Substitutions in an antibody Fv designed against a STAS domain-containing protein

The target, a STAS domain-containing protein from Betaproteobacteria, had the sequence: MIRDAGDRIEVSGPLTLGKAREMLEAGSALIKRPETVFDLSRVKEVDSSGLTVVFGWVRAAKSQGKTARISNPPQNLLSLAALYGVTELLPLA

The starting antibody Fv had the sequence: VH: EVQLEESGGGLVTPGGSLRLSCAASGYTFGLPYPSWVRQTPEKRLEWVAFIREIVGLISYPDTVKGRFTISRDDAKNTLYLQMSSLQSEDTAMYYCTRSAPNPHGYWGRGTTLTVSS VL: QAVVTQESALTTSPGETVTLTCRSSTGALTTTSNINWVQEKPDHLFTGLIGAMGIRFAGVPVRFSGSLIGGKAALTITGAQTEDEAIYFCALLYKNRLVFGGGTKLTVL

The predicted pose of the binder on its target:
């Protein structure tokens, strides 16, 4: 579930293989401002597809000359970024 | 437990070509970024190539760009480094690194490349 | 070109706490900097110690820890042992480049 809260995009529900395409598409469609912040405070489940979704949002924003950032990343997202060697690329707000 | 074994090193004359291989065991495809690192005779470590799979990026330093190509064969669980136009400054011990669960946690024992007349 | 700088050599004694540092020419290192620590023992035996975010690799003794001190990456060995005598490299992953420091030779007398 992804909702535009005005000042941020609220993400709820899993960032996992079964939901990845849906979450990527829904979040990308909401990139309208020069800077978009995805609030992950309600995300409980993440697998490696979740990293792909996050970087997919970054690429979608960049293709439009915009930026995408994340706030409140769950610890397991941070651990996966370390595992895949992309910690410094995380778009933290 | 991850184990890495490099092979394919040897003596090559300047301008020659050689392919290094790194066989991995103890894990399967999808783990963090594989890379090649070399230690020069001066004992300096230099990165040579890496693949950052989650972001689809391959990177080389300018000193080897255009001459070296990193690739992988997931069916054989093997990492390759194709080297061409070899020069004396490419003489080094070459190591592959692949992580599980962290980057650069596992190193092979290395394979020696000597480029000389 | 990023340059990573380490002490060339340090000497400690068994049981002492020693801290090795790693500085980047690109500026102060932060919690999202991708810094790795690697140990080289004789006969070209390389072992990863600390990965990104200060995560200790599996099988690495708890006496090894990674941290940030004053914008530098730090490797601390709490209660050094004679088998810790080695060369320690830090590596910074920055803008799709992997930059190694020159290594610190640690002597344990």
């Amino acid at each position: 579930m992804i909702r535009d809260a005005g000042d941020r995009i609220e993400v709820s529900g899993p960032l996992t293989l079964g939901k990845a395409r849906e979450m990527l598409e829904a979040g990308s469609a909401l990139i309208k401002r020069p800077e978009t912040v995805f609030d992950l405070s309600r995300v409980k489940e993440v697998d490696s597809s979740g990293l792909t979704v996050v970087f997919g949002w970054v690429r979608a924003a960049k293709s439009q000359g915009k930026t995408a950032r994340i706030s409140n990343p769950p610890q397991n997202l941070l651990s996966l970024a370390a595992l895949y060697g992309v910690t410094e690329l995380l778009p933290l707000a | 437990e991850v184990q890495l074994e490099e092979s394919g090193g040897g003596l090559v004359t300047p301008g020659g070509s050689l392919r290094l291989s790194c066989a991995a065991s103890g894990y399967t495809f999808g783990l963090p970024y594989p890379s090649w690192v070399r230690q020069t005779p001066e004992k300096r470590l230099e990165w040579v190539a890496f693949i950052r799979e989650i972001v689809g990026l391959i990177s080389y330093p300018d000193t080897v760009k255009g001459r070296f190509t990193i690739s992988r064969d997931d069916a054989k669980n093997t990492l390759y480094l194709q080297m061409s136009s070899l020069q004396s400054e490419d003489t080094a011990m070459y190591y592959c690194t692949r992580s599980a669960p962290n980057p650069h946690g596992y190193w092979g024992r290395g394979t020696t490349l000597t480029v000389s007349s | 070109q990023a340059v990573v700088t380490q002490e060339s050599a340090l000497t400690t004694s068994p049981g002492e706490t020693v801290t090795l540092t790693c500085r980047s020419s690109t500026g102060a290192l932060t919690t999202t900097s991708n810094i790795n620590w690697v140990q080289e023992k004789p006969d070209h035996l390389f072992t990863g110690l600390i990965g990104a975010m200060g995560i200790r690799f599996a099988g690495v003794p708890v006496r090894f820890s990674g941290s940030l001190i004053g914008g530098k990456a730090a490797l601390t060995i709490t209660g050094a042992q004679t088998e810790d005598e080695a060369i320690y490299f830090c590596a910074l992953l920055y803008k799709n480049r992997l930059v190694f420091g020159g290594g610190t030779k640690l002597t344990v007398l």

Residues are numbered sequentially along each chain, without an antibody numbering scheme. All structures and outcomes described here were computed, and none was tested by experiment.

The site lay mainly along target residues Leu78 to Leu89, a helical stretch interrupted by a turn at Gly85, with Leu51 and Phe55 contributed by another helix. It was largely hydrophobic, apart from the acidic Glu88. In the starting model, heavy-chain Arg52 formed a salt bridge with target Glu88 and a hydrogen bond to the Gly85 backbone, while light-chain Asn34 also hydrogen-bonded to Glu88. Each variant was made from, and compared with, the best design up to that point, termed the incumbent.

1. Per the model, binding after heavy-chain Y33F moved sharply upward. Both the old and the new CDR-H1 ring lay against target Gly85, whose lack of a side chain lets a flat group approach the backbone. Heavy-chain Ser99 gained contact with target Leu83, including a hydrogen bond to its backbone, and light-chain Ala52 met target Thr87. Removing the hydroxyl may have allowed closer seating. This variant became the incumbent.

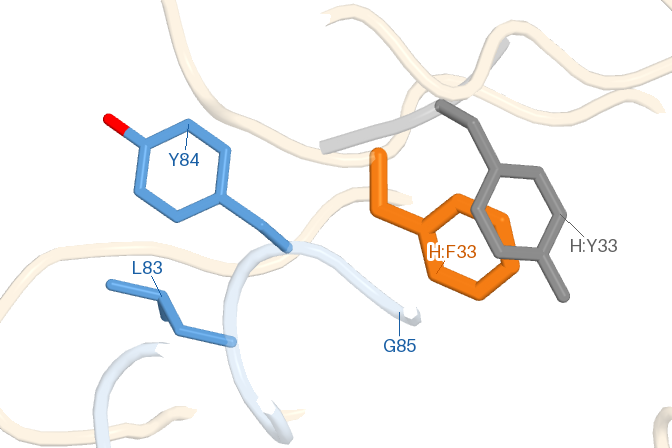
Heavy-chain Y33F beside target Leu83, Tyr84 and Gly85, with the old side chain gray, the new one orange and target residues blue. These views use one predicted model apiece and draw its polar contacts as dashes; some don't hold up in repeat predictions, and the text doesn't count them.

2. The binder carrying heavy-chain A100R and P101N showed a predicted gain in affinity. In CDR-H3, Arg100 only grazed target Leu83, as alanine had. Asn101 replaced proline's glancing contact with a main-chain hydrogen bond to Leu83. Proline lacks an amide hydrogen and restricts the backbone, so its removal could have enabled this bond, although the substitutions were not separated. Both were carried forward, despite lost contacts with target Val86 and Leu92.

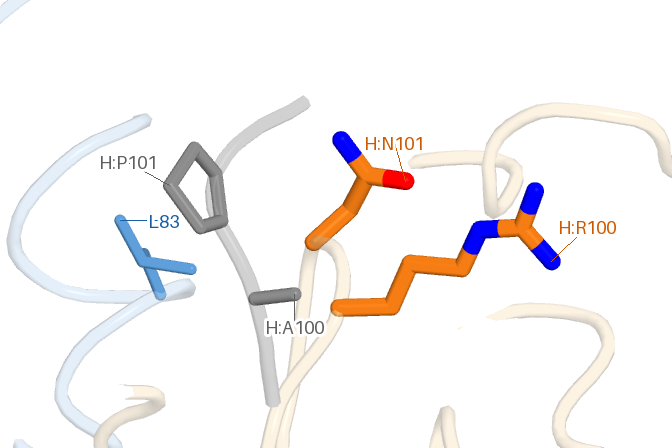
Heavy-chain P101N and A100R near target Leu83, with the old binder laid onto the new pose.

3. With light-chain N96S, the binder was expected to hold the target much less avidly. Neither residue at this CDR-L3 position made steady contact with the target. Elsewhere, heavy-chain Asn101 lost its bond to target Leu83, heavy-chain Pro103 left Gly85, and heavy-chain Arg52 shifted its packing from Leu89 to Gly85 and Val86. An indirect effect on loop shape was possible, but direct contacts offered no explanation. The incumbent stood.

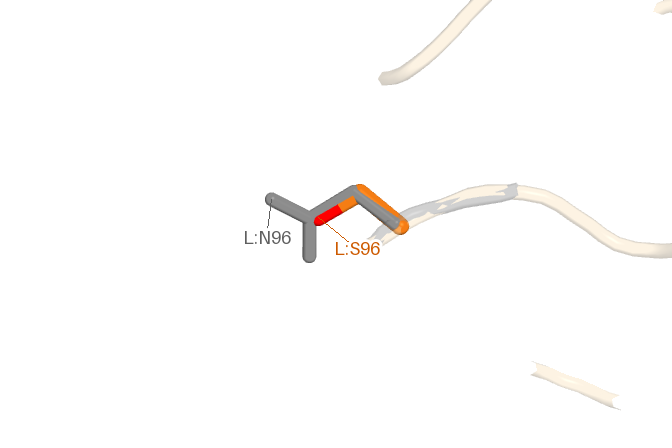
Light-chain N96S, with the old binder laid onto the new pose and no target residue near enough to be drawn.

4. Heavy-chain I54E with S99G gave a large predicted loss of affinity, and the complex could not be modelled reliably. In the incumbent, Ile54 of CDR-H2 had nestled against target Leu51, Phe55 and Tyr84, a nonpolar patch ill suited to a carboxylate. Glycine, meanwhile, removed the CDR-H3 serine side chain beside target Leu83. Either change could have been responsible, and neither was kept.

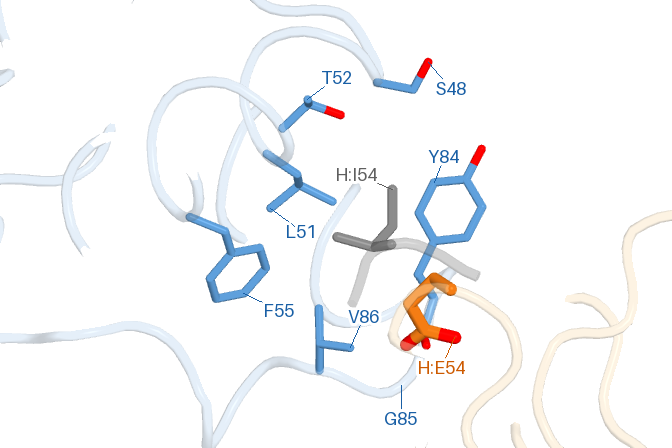
Heavy-chain I54E among target residues including Leu51, Phe55 and Tyr84.

5. For light-chain T32L and L93I, the model indicated improved binding. Thr32 of CDR-L1 had only brushed target Thr87, Glu88 and Leu92. Leucine settled against Leu92, a natural hydrophobic partner, and its main chain hydrogen-bonded to Thr87 and the Glu88 backbone. Ile93 in CDR-L3 remained as marginal to target Gly85 and Glu88 as its predecessor, while light-chain Asn34 gained a bond to the Gly85 backbone. The pair entered the incumbent.

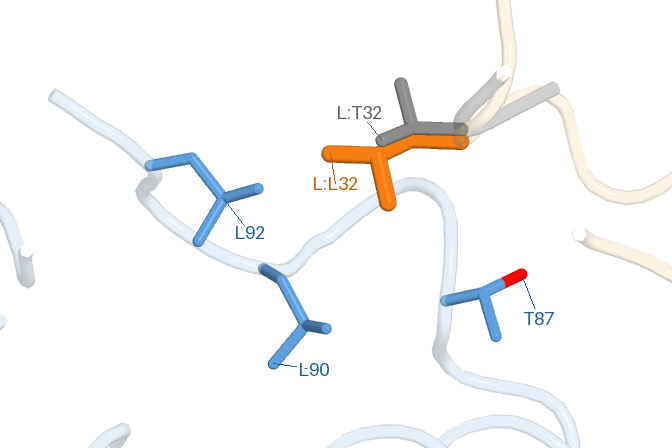
Light-chain T32L near target Thr87, Leu90 and Leu92.

6. With heavy-chain F33M and light-chain A52L in place, the modelled binder engaged the target far worse than the incumbent did. Methionine still reached target Gly85, but without a rigid, flat face. Leucine in CDR-L2 lost alanine's contact with target Thr87, perhaps because it was too bulky there. Heavy-chain Ile54 also slipped from target Phe55 to Val86. Both substitutions were discarded.

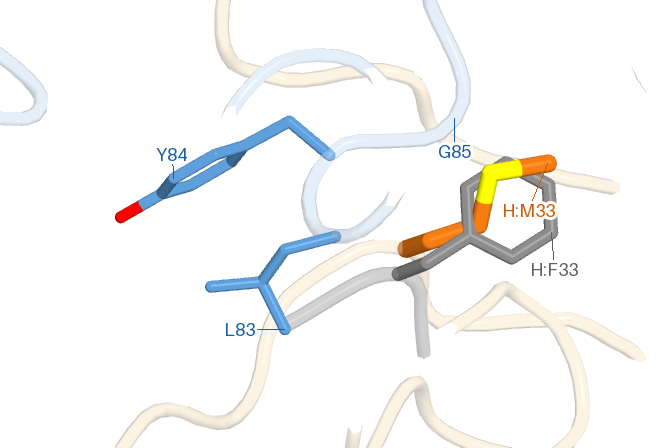
Heavy-chain F33M beside target Leu83, Tyr84 and Gly85.

7. After heavy-chain E53D and I54V, computed binding fell steeply. Both substitutions shortened CDR-H2 side chains by one carbon. Asp53 lost the faint contact with target Tyr84, and Val54 kept Phe55 and Tyr84 but no longer reached Leu51. The pose shifted, parting heavy-chain Pro32 and Ser99 from target Leu83. Side-chain length appeared to matter in this loop, though the two positions could not be distinguished. The incumbent remained.

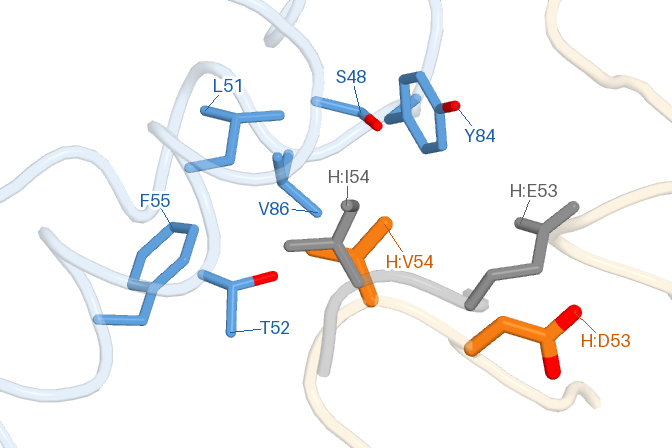
Heavy-chain I54V and E53D near target residues including Leu51, Phe55 and Tyr84.

8. Compared with the incumbent, the binder carrying heavy-chain P32L and light-chain I55H showed a marked loss of predicted affinity. Pro32 had rested on target Leu83 and Tyr84, whereas leucine made no lasting contact, suggesting that the compact ring fitted this surface or shaped CDR-H1. His55 in CDR-L2 met target Ala82 more fully than isoleucine had. However, heavy-chain Ser99 left target Leu83 and heavy-chain Ile54 left Phe55. Neither substitution was retained.

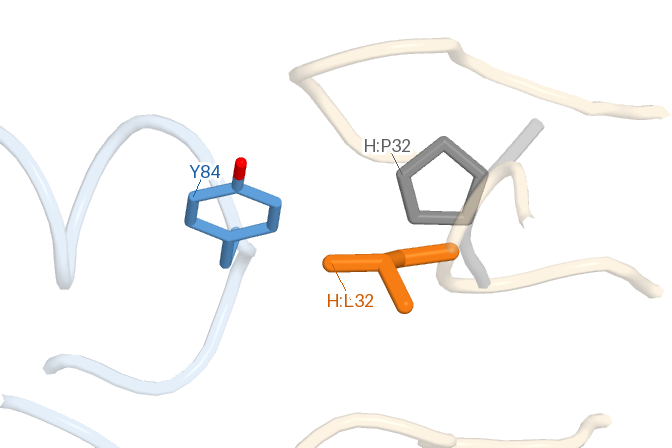
Heavy-chain P32L near target Tyr84, with the old binder laid onto the new pose.

9. With heavy-chain F33Q, the model suggested far less avid binding. Glutamine only skimmed target Tyr84, Gly85 and Val86. The neighbouring heavy-chain Pro32 lost both Leu83 and Tyr84, and heavy-chain Ile54 lost Phe55. This single substitution implied that a flexible, polar side chain could not replace the nonpolar ring over Gly85. Phe33 stayed.

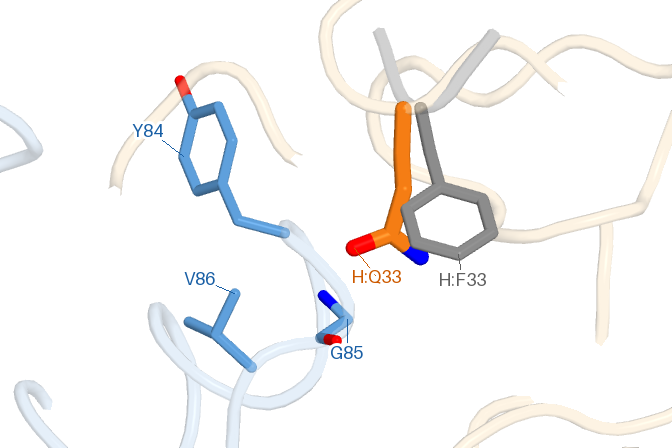
Heavy-chain F33Q beside target Tyr84, Gly85 and Val86.

10. Heavy-chain P103I produced a large loss in computed affinity. Pro103 of CDR-H3 had lain against target Gly85, but isoleucine found no steady partner. Heavy-chain Asn101 lost its bond to target Leu83, Ser99 packed less closely there, and Ile54 again left Phe55. The proline probably held the loop in shape as well as supplying a contact, and it was preserved.

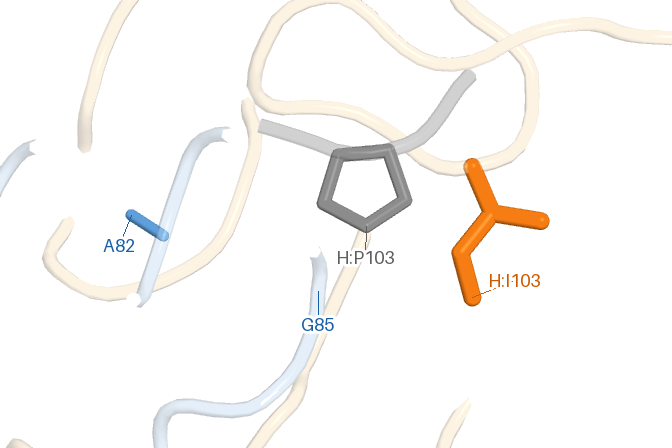
Heavy-chain P103I near target Ala82 and Gly85.

11. The prediction for light-chain L32F and S33D was severely impaired binding, with no dependable pose. Previously, Leu32 had joined target Thr87, Glu88 and Leu92, and Ser33 had lightly touched Thr87. The larger ring may have crowded this edge, or the aspartate may have been repelled by nearby Glu88. The incumbent was unchanged.

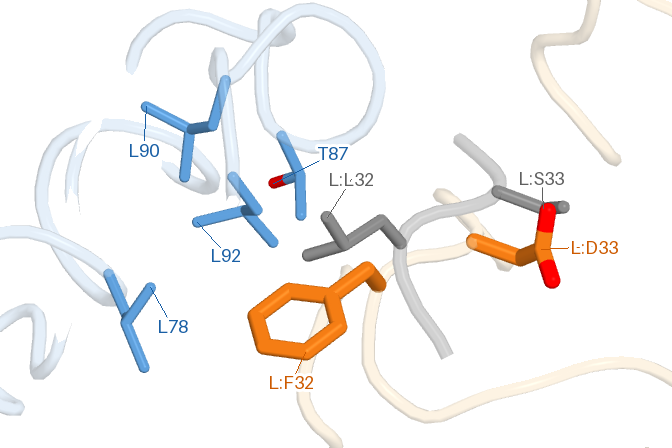
Light-chain L32F and S33D near target Leu78, Thr87, Leu90 and Leu92.

12. With light-chain A52S and I93A, the target was predicted to be engaged much more weakly. The more polar Ser52 contacted target Ala82 instead of Thr87, while the smaller Ala93 lost its marginal contact with Gly85. The binder shifted, and heavy-chain Ile54 and Ser99 released target Phe55 and Leu83, respectively. The cause could not be assigned to either substitution, and both were dropped.

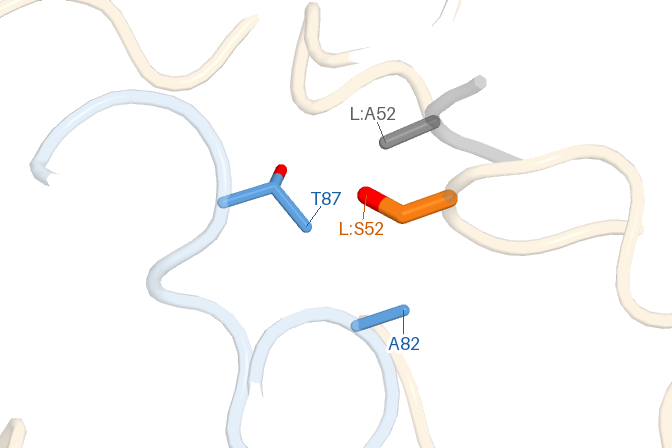
Light-chain A52S near target Ala82 and Thr87.

13. Per the model, binding after light-chain L32T moved downward. This reversion kept contact with target Leu92 but lost the hydrogen bonds to Thr87 and Glu88. Because light-chain Ile93 was still present, it isolated a contribution from Leu32, whose side chain probably helped position its backbone for those bonds. Leucine was kept.

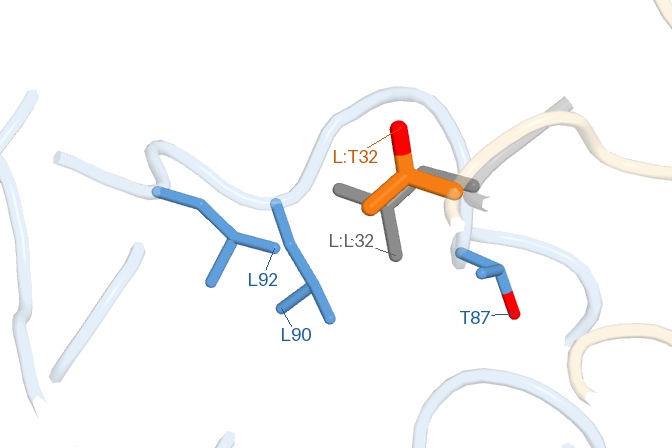
Light-chain L32T near target Thr87, Leu90 and Leu92.

14. The binder carrying heavy-chain F33M and light-chain M53H showed a loss of modelled affinity. This time Met33 only grazed target Tyr84 and Gly85, while His53 in CDR-L2 preserved the contact with target Leu78. Heavy-chain Ile54 left target Phe55, and light-chain Leu32 lost its bond to Glu88. The result was consistent with a preference for phenylalanine at heavy-chain position 33, but left the histidine's own effect unresolved. The incumbent stood.

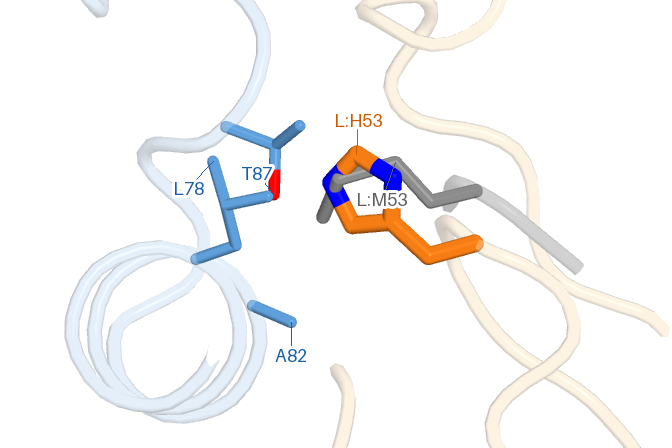
Light-chain M53H near target Leu78, Ala82 and Thr87.

15. With heavy-chain E53D and I54T, the binder was expected to bind far less avidly, and its placement was uncertain. Threonine offered a shorter, partly polar side chain where isoleucine had met target Leu51, Phe55 and Tyr84. This plausibly suited the hydrophobic patch poorly, although the accompanying aspartate, replacing a glutamate at the fringe of Tyr84, again prevented attribution. Neither was adopted.

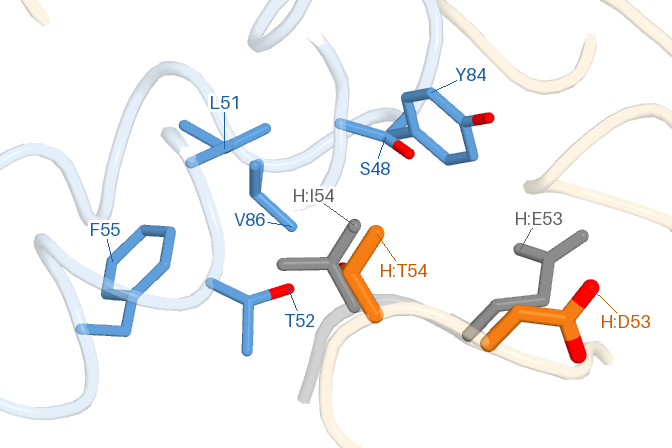
Heavy-chain I54T and E53D near target Leu51, Phe55 and Tyr84, with the variant laid onto the earlier design's pose.

The best design overall was variant 5, which combined heavy-chain Y33F, A100R and P101N with light-chain T32L and L93I. Its predicted binding was far better than that of the starting Fv, and its interface was modelled with moderate confidence.

Its sequence was: VH: EVQLEESGGGLVTPGGSLRLSCAASGYTFGLPFPSWVRQTPEKRLEWVAFIREIVGLISYPDTVKGRFTISRDDAKNTLYLQMSSLQSEDTAMYYCTRSRNNPHGYWGRGTTLTVSS VL: QAVVTQESALTTSPGETVTLTCRSSTGALTTLSNINWVQEKPDHLFTGLIGAMGIRFAGVPVRFSGSLIGGKAALTITGAQTEDEAIYFCALIYKNRLVFGGGTKLTVL

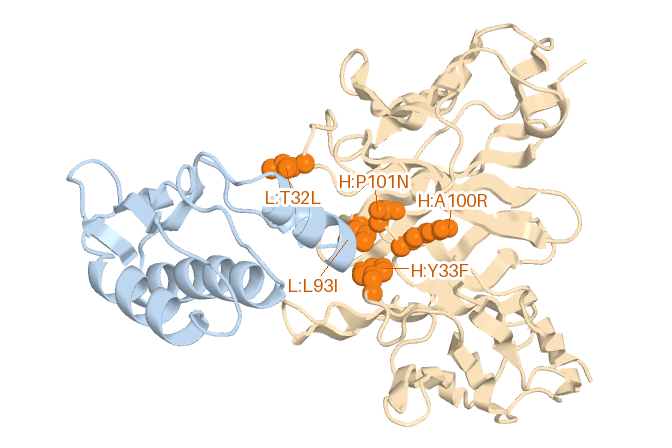
The final complex, with the target pale blue, the binder pale orange and side chains that differ from the start shown as orange spheres.

Taken together, the predictions favored a binder that covered the target's Gly85 turn with nonpolar rings and hydrogen-bonded to the surrounding backbone. Single substitutions gave the firmest support, pointing to heavy-chain Phe33 and Pro103 at Gly85, light-chain Leu32 at Thr87, Glu88 and Leu92, and light-chain Asn96 away from the interface. Paired substitutions suggested, less securely, a full-length hydrophobic heavy-chain Ile54 against target Leu51, Phe55 and Tyr84, a compact Pro32 with hydrogen-bonding Ser99 and Asn101 of the same chain at Leu83, and a small light-chain Ala52 at Thr87. Heavy-chain Arg52 and light-chain Asn34 supplied polar partners for target Glu88 and the Gly85 backbone, but were never varied. The predictions argued against adding a hydroxyl to the ring over Gly85 or exchanging that ring for a flexible chain, shortening or adding polarity to the residue facing the hydrophobic patch, replacing heavy-chain Pro32 or Pro103, and introducing extra bulk together with negative charge beside target Thr87 and Glu88.